A phenylalanine near the N terminus of the target, a Bacterial toxin 50 domain-containing protein from Peptoniphilaceae, stands out in this mostly helical site. The starting design, an 88-residue minibinder, surrounds its ring with three leucines and a valine.

Target sequence: MPKSLSAFQKLKYENIEEYEKLKDHVFIQNNFNKGIWKDKVNFDKQKRHMQSTAGENKSYFYDDIDIEKLYNDYKMTGRIEKDRKGNRKSTEKITLNEKKELGIDFYTNRSINAITIHYGKTGVHLVPTFFDTGE

Starting binder: MSVYQQLVEIITEVFKILDKLEKVELSGPKDKKAYIKFLKKQLRKVEKLIKKTKKLDKKYDMVEIKRALRRSQKLAQVLRNEIKKEEQ

In silico complex, binder last:
Amino acid sequence: MPKSLSAFQKLKYENIEEYEKLKDHVFIQNNFNKGIWKDKVNFDKQKRHMQSTAGENKSYFYDDIDIEKLYNDYKMTGRIEKDRKGNRKSTEKITLNEKKELGIDFYTNRSINAITIHYGKTGVHLVPTFFDTGE
Amino acid sequence: MSVYQQLVEIITEVFKILDKLEKVELSGPKDKKAYIKFLKKQLRKVEKLIKKTKKLDKKYDMVEIKRALRRSQKLAQVLRNEIKKEEQ
Repeated sequence: MPKSLSAFQKLKYENIEEYEKLKDHVFIQNNFNKGIWKDKVNFDKQKRHMQSTAGENKSYFYDDIDIEKLYNDYKMTGRIEKDRKGNRKSTEKITLNEKKELGIDFYTNRSINAITIHYGKTGVHLVPTFFDTGE
Repeated sequence: MSVYQQLVEIITEVFKILDKLEKVELSGPKDKKAYIKFLKKQLRKVEKLIKKTKKLDKKYDMVEIKRALRRSQKLAQVLRNEIKKEEQ
């Protein structure tokens, strides 16, 4: 039978979430450094998620939101999503600490509470979302 | 090398040390003298990592660095306590 948690195991558990988040940051930075991803908003893709240019049945950011500032404020603050095999994808999920008036989630008709950043070779774009945090 | 990469490397080494400590503790070490030597070796590694983290803390004002420093210092203290306990 395993022993109860030791001081060493307690220290490990206290740090694991921060450690995994920092590894996600390194992953993002490496993709920028290698030129695989461009650290710049791609406005051609971004317009699909802006109030005036989003299609029907789409979540959107309000037109007056400074998307470049939002990106630079929130990039590398969340978690990189993983596929079914556990491999890192090119998307970062960020839950907002407070509800901000940034945009509308189409499916719930509520103010968004999260952002997904899509990283790519031609630049990034932000997708507004609403997630149940379960907290 | 970015500050994030340097910090991840430090934390990775701390986790390697913690993994070794856990495995040895669970094995129930029989040789007390060898166990003390092992603990002292890990303590020296942690002390080197603390020095590295202090250098980062001087260069960057980041809560992540301060937290890593505090946690490494706590691990060093737990190791010192364990060594004293075993030397009784």

The binder's helices 1 and 3 run from that ring, target Phe8, past Tyr19 and Leu22 toward the target loop carrying Met76. The structures and binding effects described here come from a prediction model, so they are presumably reasonable guesses, but none is a measurement. Each variant makes substitutions in the template, meaning the best binder so far.

## Variant 1: Q5E and V8A

In helix 1, binder Gln5 rests on target Val26, while Val8 touches target Leu22, Lys23 and Val26. With Q5E and V8A, predicted binding is essentially unchanged, and the template stays. Both new side chains only graze the target, but binder Ile11 now reaches Leu22, which may compensate.

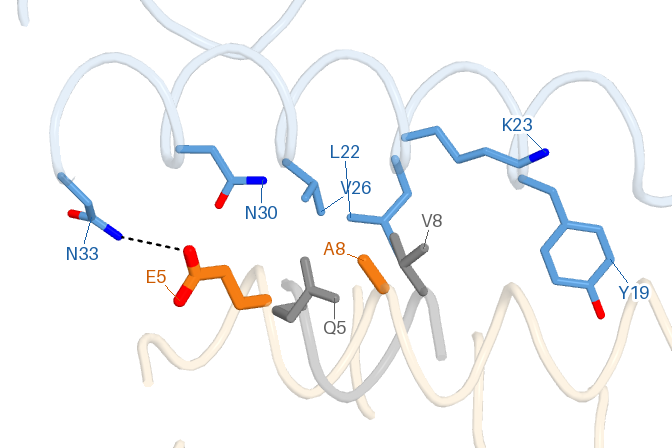
Q5E and V8A near target Leu22, Lys23 and Val26, with old side chains gray, new ones orange and target residues blue. Throughout, dashed lines are the polar contacts of just the one model drawn; the description keeps to bonds found in a majority of the models.

## Variant 2: T12F and V78W

Binder Thr12 hydrogen-bonds to target Tyr19, and Val78, in helix 3, lies against target Ala7 and Phe8. T12F and V78W leave predicted binding about the same. Phe12 touches Tyr19 without the hydrogen bond, and Trp78 meets target Ser4 and Phe8. The added surface may simply offset what is lost.

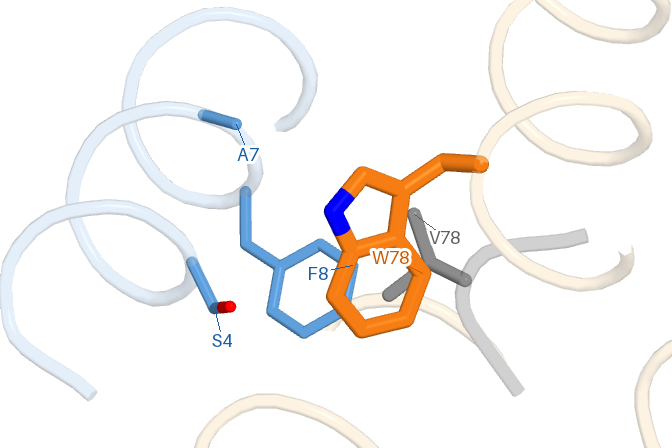
V78W beside target Ser4, Ala7 and Phe8.

## Variant 3: R67K

R67K shortens a helix 3 side chain that forms a salt bridge with target Glu18. Predicted binding holds steady. Lysine keeps the charge but scarcely reaches Glu18, suggesting that this bridge contributes little.

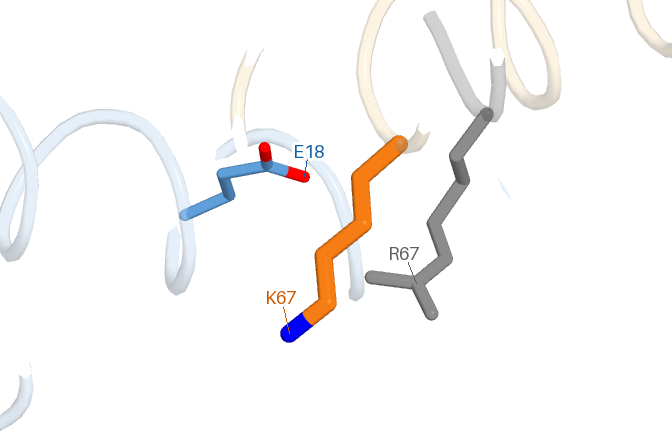
R67K opposite target Glu18.

## Variant 4: E25W

Binder Glu25, in helix 1, hydrogen-bonds to Ser6 in a target loop. E25W reduces predicted binding. The variant cannot be placed reliably on the target, so its contacts offer no explanation, though the bulky indole may be hard to accommodate.

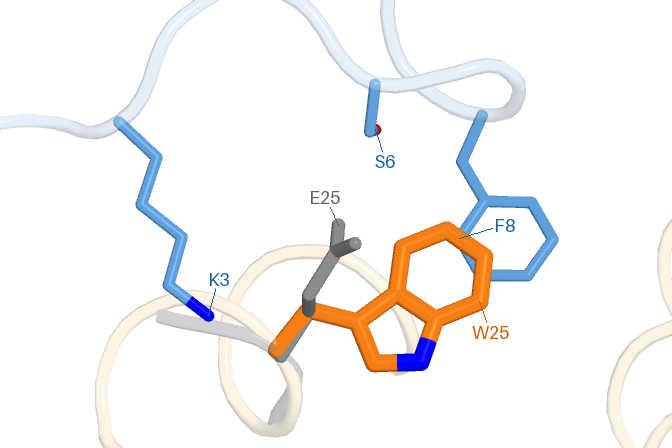
E25W laid onto the template's pose, near target Lys3, Ser6 and Phe8.

## Variant 5: Y4H and L21F

Toward opposite ends of helix 1, binder Tyr4 touches target Leu22, His25 and Met76, and binder Leu21 touches target Phe8. Predicted binding is reduced by Y4H with L21F. No trustworthy pose emerges. A smaller, more polar ring at position 4 or crowding at 21 could be responsible, but the two cannot be separated.

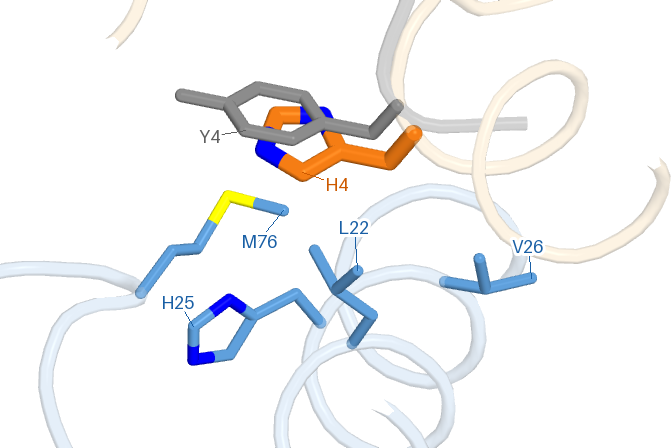
Y4H with target Leu22, His25, Val26 and Met76.

## Variant 6: R71F

In helix 3, binder Arg71 hydrogen-bonds to target Asn15 and forms a salt bridge with Glu18. R71F greatly improves predicted binding, and this variant becomes the template.

The new ring lies among target Leu11, Asn15, Tyr19 and Leu22. This largely nonpolar patch probably suits a hydrophobic side chain better than a charged one, which is costly to remove from water. The whole pose also shifts: binder Ile11 moves from target Tyr19 to Leu22, and binder Val8 leaves Leu22 and gains Gln29.

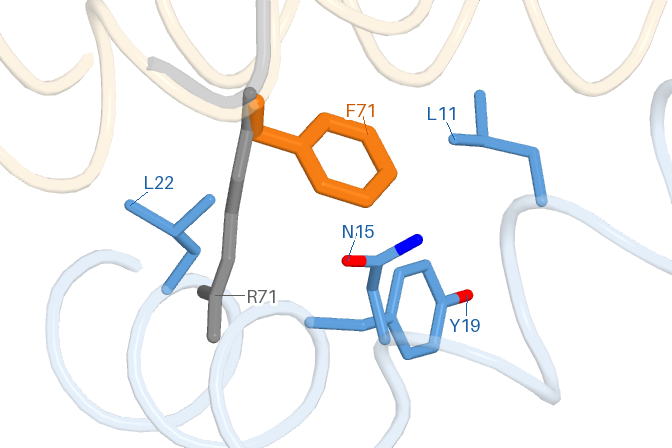
R71F among target Leu11, Asn15, Tyr19 and Leu22, with the earlier binder laid onto the variant's pose.

## Variant 7: K74R and L79I

Binder Lys74 now hydrogen-bonds to target Asn15, and Leu79, further along helix 3, sits against target Phe8. After K74R and L79I, predicted binding is much as before. Both interactions survive, so these similar side chains appear to do the same jobs.

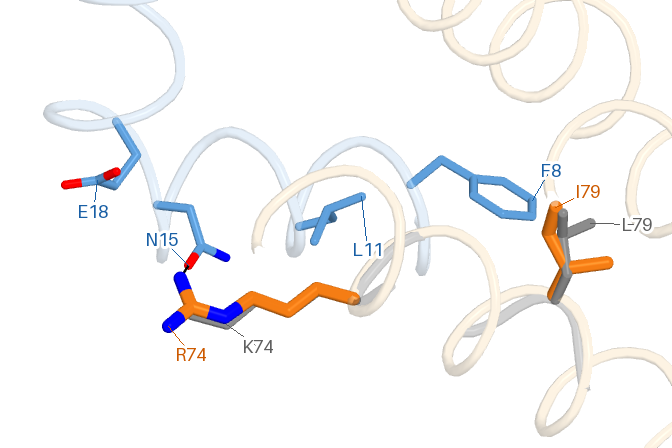
K74R and L79I near target Phe8, Leu11, Asn15 and Glu18.

## Variant 8: E64Q

E64Q removes the charge from a helix 3 residue that leans on target His25. Predicted binding is improved, and the substitution joins the template.

Gln64 keeps the His25 contact, adds target Thr77 and hydrogen-bonds to the backbone of target Lys75. An amide can donate a hydrogen bond to a backbone carbonyl, whereas a carboxylate cannot, which plausibly explains the better fit to this loop.

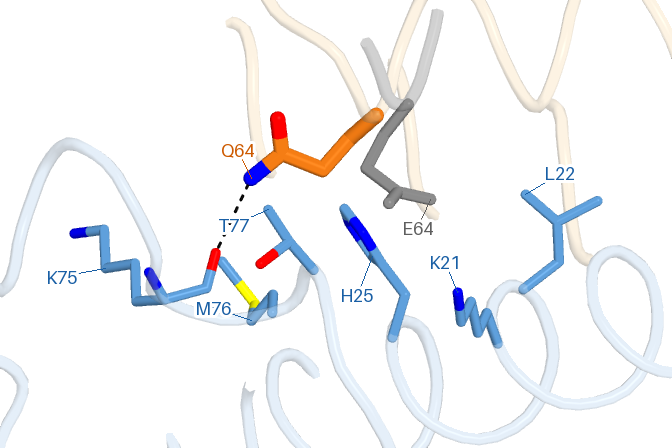
E64Q beside target His25, Lys75, Met76 and Thr77.

## Variant 9: F71M

F71M replaces the binder ring lying among target Leu11, Asn15, Tyr19 and Leu22. There is little change in predicted binding, and the template keeps Phe71. Methionine touches target Glu18, Tyr19 and Leu22, suggesting that hydrophobic bulk matters here more than aromaticity.

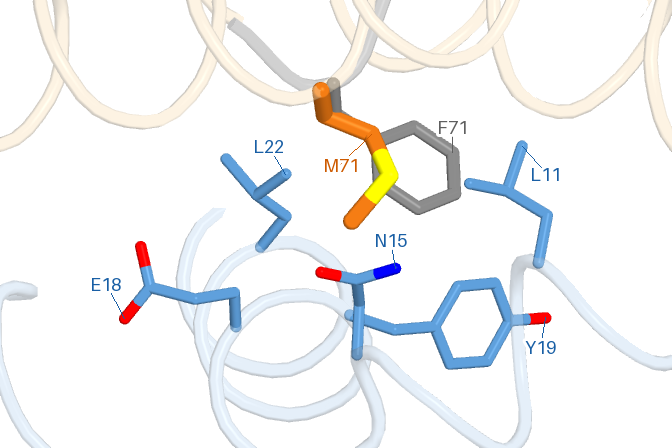
F71M with target Leu11, Asn15, Glu18, Tyr19 and Leu22.

## Variant 10: E22D

Binder Glu22, in helix 1, touches target Gln9 and pairs with the charge of Lys12. Predicted binding is effectively unaltered by E22D. Aspartate retains both interactions and hydrogen-bonds to target Ser6, so either acid seems long enough.

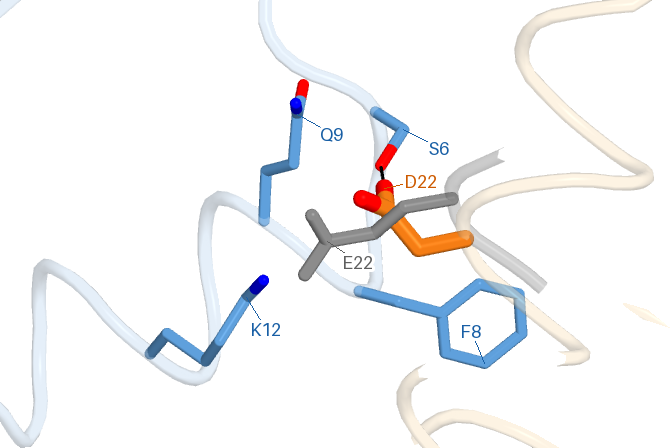
E22D near target Ser6, Gln9 and Lys12.

## Variant 11: Q5E and E25F

Binder Gln5 and Glu25 hydrogen-bond to target Asn33 and Ser6, respectively. Together, Q5E and E25F leave predicted binding roughly level. Glu5 only brushes target Gln29 and Asn33, while Phe25 rests on Ser6. Both hydrogen bonds are lost, perhaps cheaply because water can replace them at the ends of the interface.

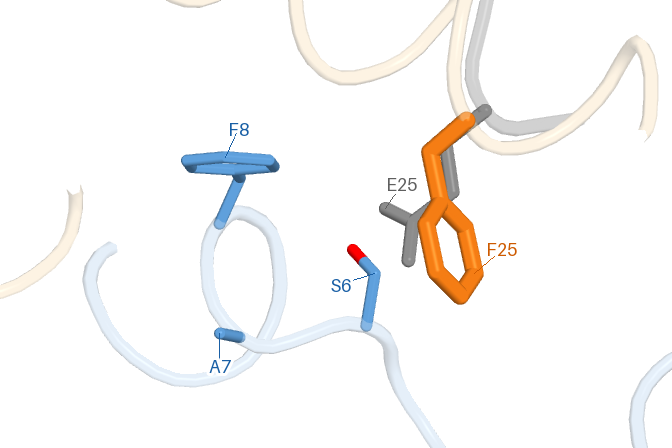
E25F beside target Ser6, Ala7 and Phe8.

## Variant 12: Q64L and L75I

Binder Gln64 contacts target His25, Thr77 and the Lys75 backbone, while binder Leu75 covers target Phe8 and Leu11. With Q64L and L75I, predicted binding is sharply reduced.

Leu64 keeps only His25, and Ile75 keeps only Leu11. Binder Phe71 also loses its contact with Leu11. Helix 3 probably loosens at both the loop and the Phe8 patch, although neither substitution can be blamed alone.

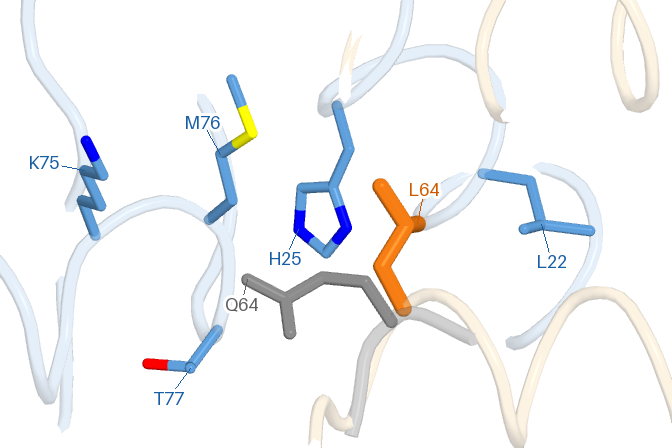
Q64L near target His25, Lys75, Met76 and Thr77.

## Variant 13: V8L and L21S

On helix 1, binder Val8 meets target Val26 and Gln29, and binder Leu21 meets target Phe8. The pair V8L and L21S improves predicted binding, and both enter the template.

Each new residue keeps the same partners. Elsewhere, binder Leu18 gains target Tyr19, binder Glu22 hydrogen-bonds to target Gln9, and binder Lys74 settles against target Asn15. Leucine may fill its space better, or the small serine may let neighbors adjust; this variant cannot tell us which.

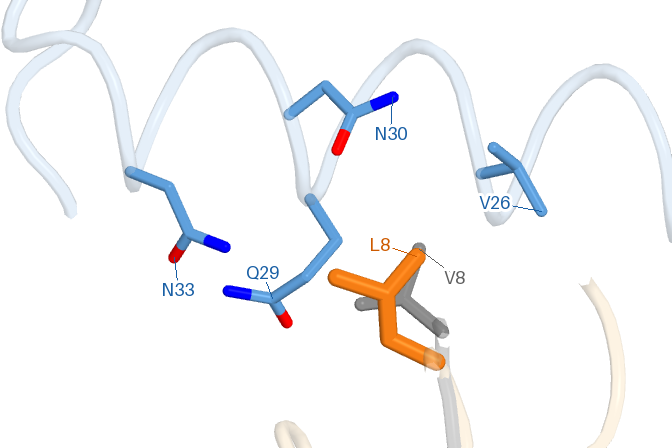
V8L with target Val26, Gln29, Asn30 and Asn33.

## Variant 14: F15L

Midway along helix 1, binder Phe15 spans target Tyr19, Leu22 and Lys23. F15L makes no appreciable difference to predicted binding. Leucine reaches all three, so an aliphatic side chain apparently suffices.

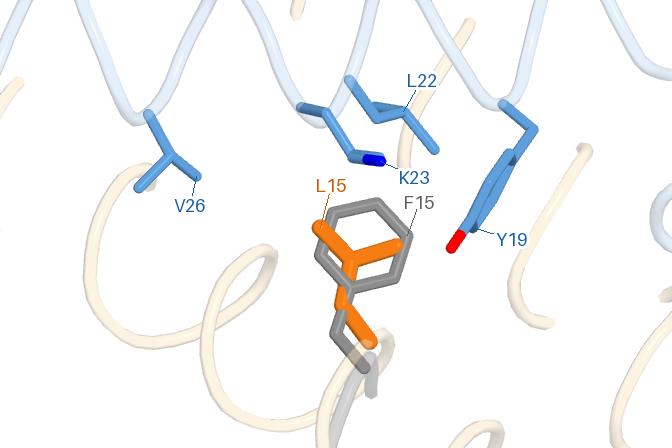
F15L against target Tyr19, Leu22, Lys23 and Val26.

## Variant 15: E25F

Binder Glu25 now touches target Phe8 and hydrogen-bonds to Ser6 and the Ala7 backbone. With E25F alone, predicted binding is nearly unchanged. The ring lies against Ser6 and Phe8, perhaps trading polar bonds for nonpolar contact. Tryptophan's earlier penalty may therefore reflect its greater size or the different template.

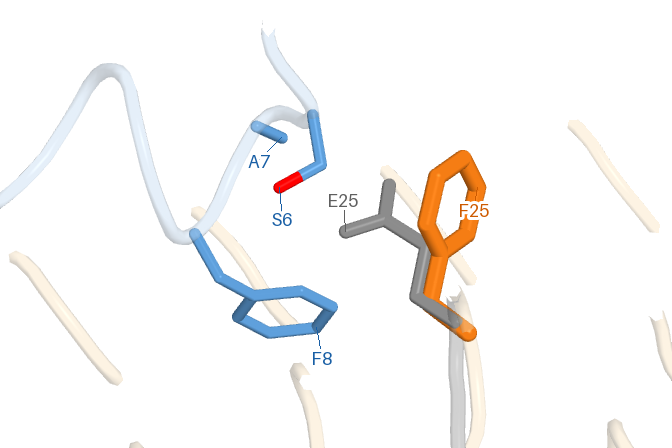
E25F near target Ser6, Ala7 and Phe8.

## Variant 16: R67M

Binder Arg67 forms a salt bridge with target Glu18, hydrogen-bonds to the Thr77 backbone, and touches Leu22 and the similarly charged Lys21. Predicted binding stays about the same with R67M. Methionine contacts Lys21 and Thr77, while binder Lys74 takes up a bridge to Glu18. That replacement, with relief of charge repulsion, may balance the losses.

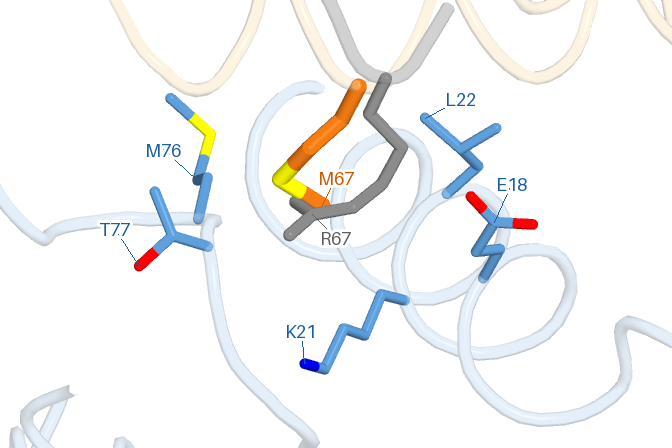
R67M among target Glu18, Lys21, Leu22 and Thr77.

## Variant 17: L8S

L8S puts a small polar residue where binder Leu8 touches target Val26 and Gln29. The result is essentially unchanged predicted binding. Serine keeps only Gln29, but new hydrogen bonds from binder Tyr4 and Gln5 may compensate. Bulk at position 8 thus seems dispensable, which hints, without proof, that L21S contributes to the gain in variant 13.

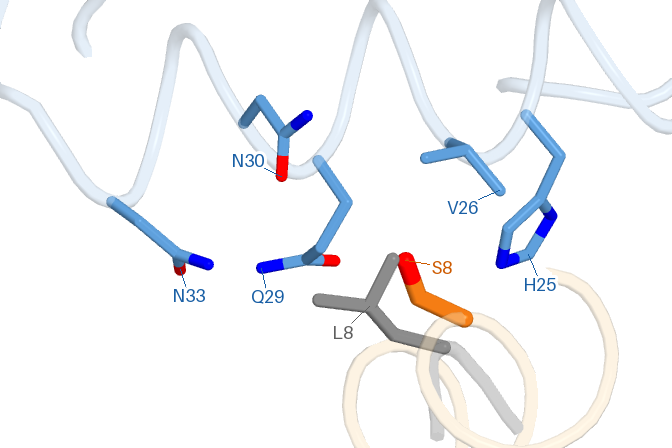
L8S beside target His25, Val26 and Gln29.

## The overall best design

The best design is variant 13, which carries V8L, L21S, E64Q and R71F. Its predicted binding is greatly improved over the start, and its interface is modelled with confidence.

Final binder: MSVYQQLLEIITEVFKILDKSEKVELSGPKDKKAYIKFLKKQLRKVEKLIKKTKKLDKKYDMVQIKRALRFSQKLAQVLRNEIKKEEQ

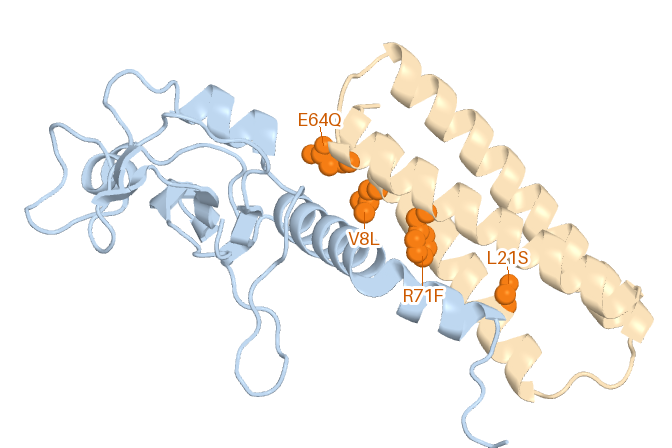
The final complex, with the target pale blue, the binder pale orange and the side chains that differ from the start as orange spheres.

## What this target wants

Above all, the predictions favor a hydrophobic side chain at binder position 71, phenylalanine or methionine, against target Tyr19 and Leu22. They also favor glutamine at 64, where it can hydrogen-bond to the target's Lys75 backbone. Nonpolar binder residues at 18, 75, 78 and 79 surround target Phe8, and an acid at 22 pairs with target Lys12. Leucine at 8 with serine at 21 is favored as a combination, although position 8 also accepts serine.

Binder position 15 takes leucine or phenylalanine, while 5, 25 and 67 can give up their polar contacts at little predicted cost. The predictions argue against arginine at 71, glutamate at 64 and, at least in the starting design, tryptophan at 25. They also disfavor Y4H with L21F and, more strongly, Q64L with L75I, a pair that loses contacts with both the target loop and Phe8.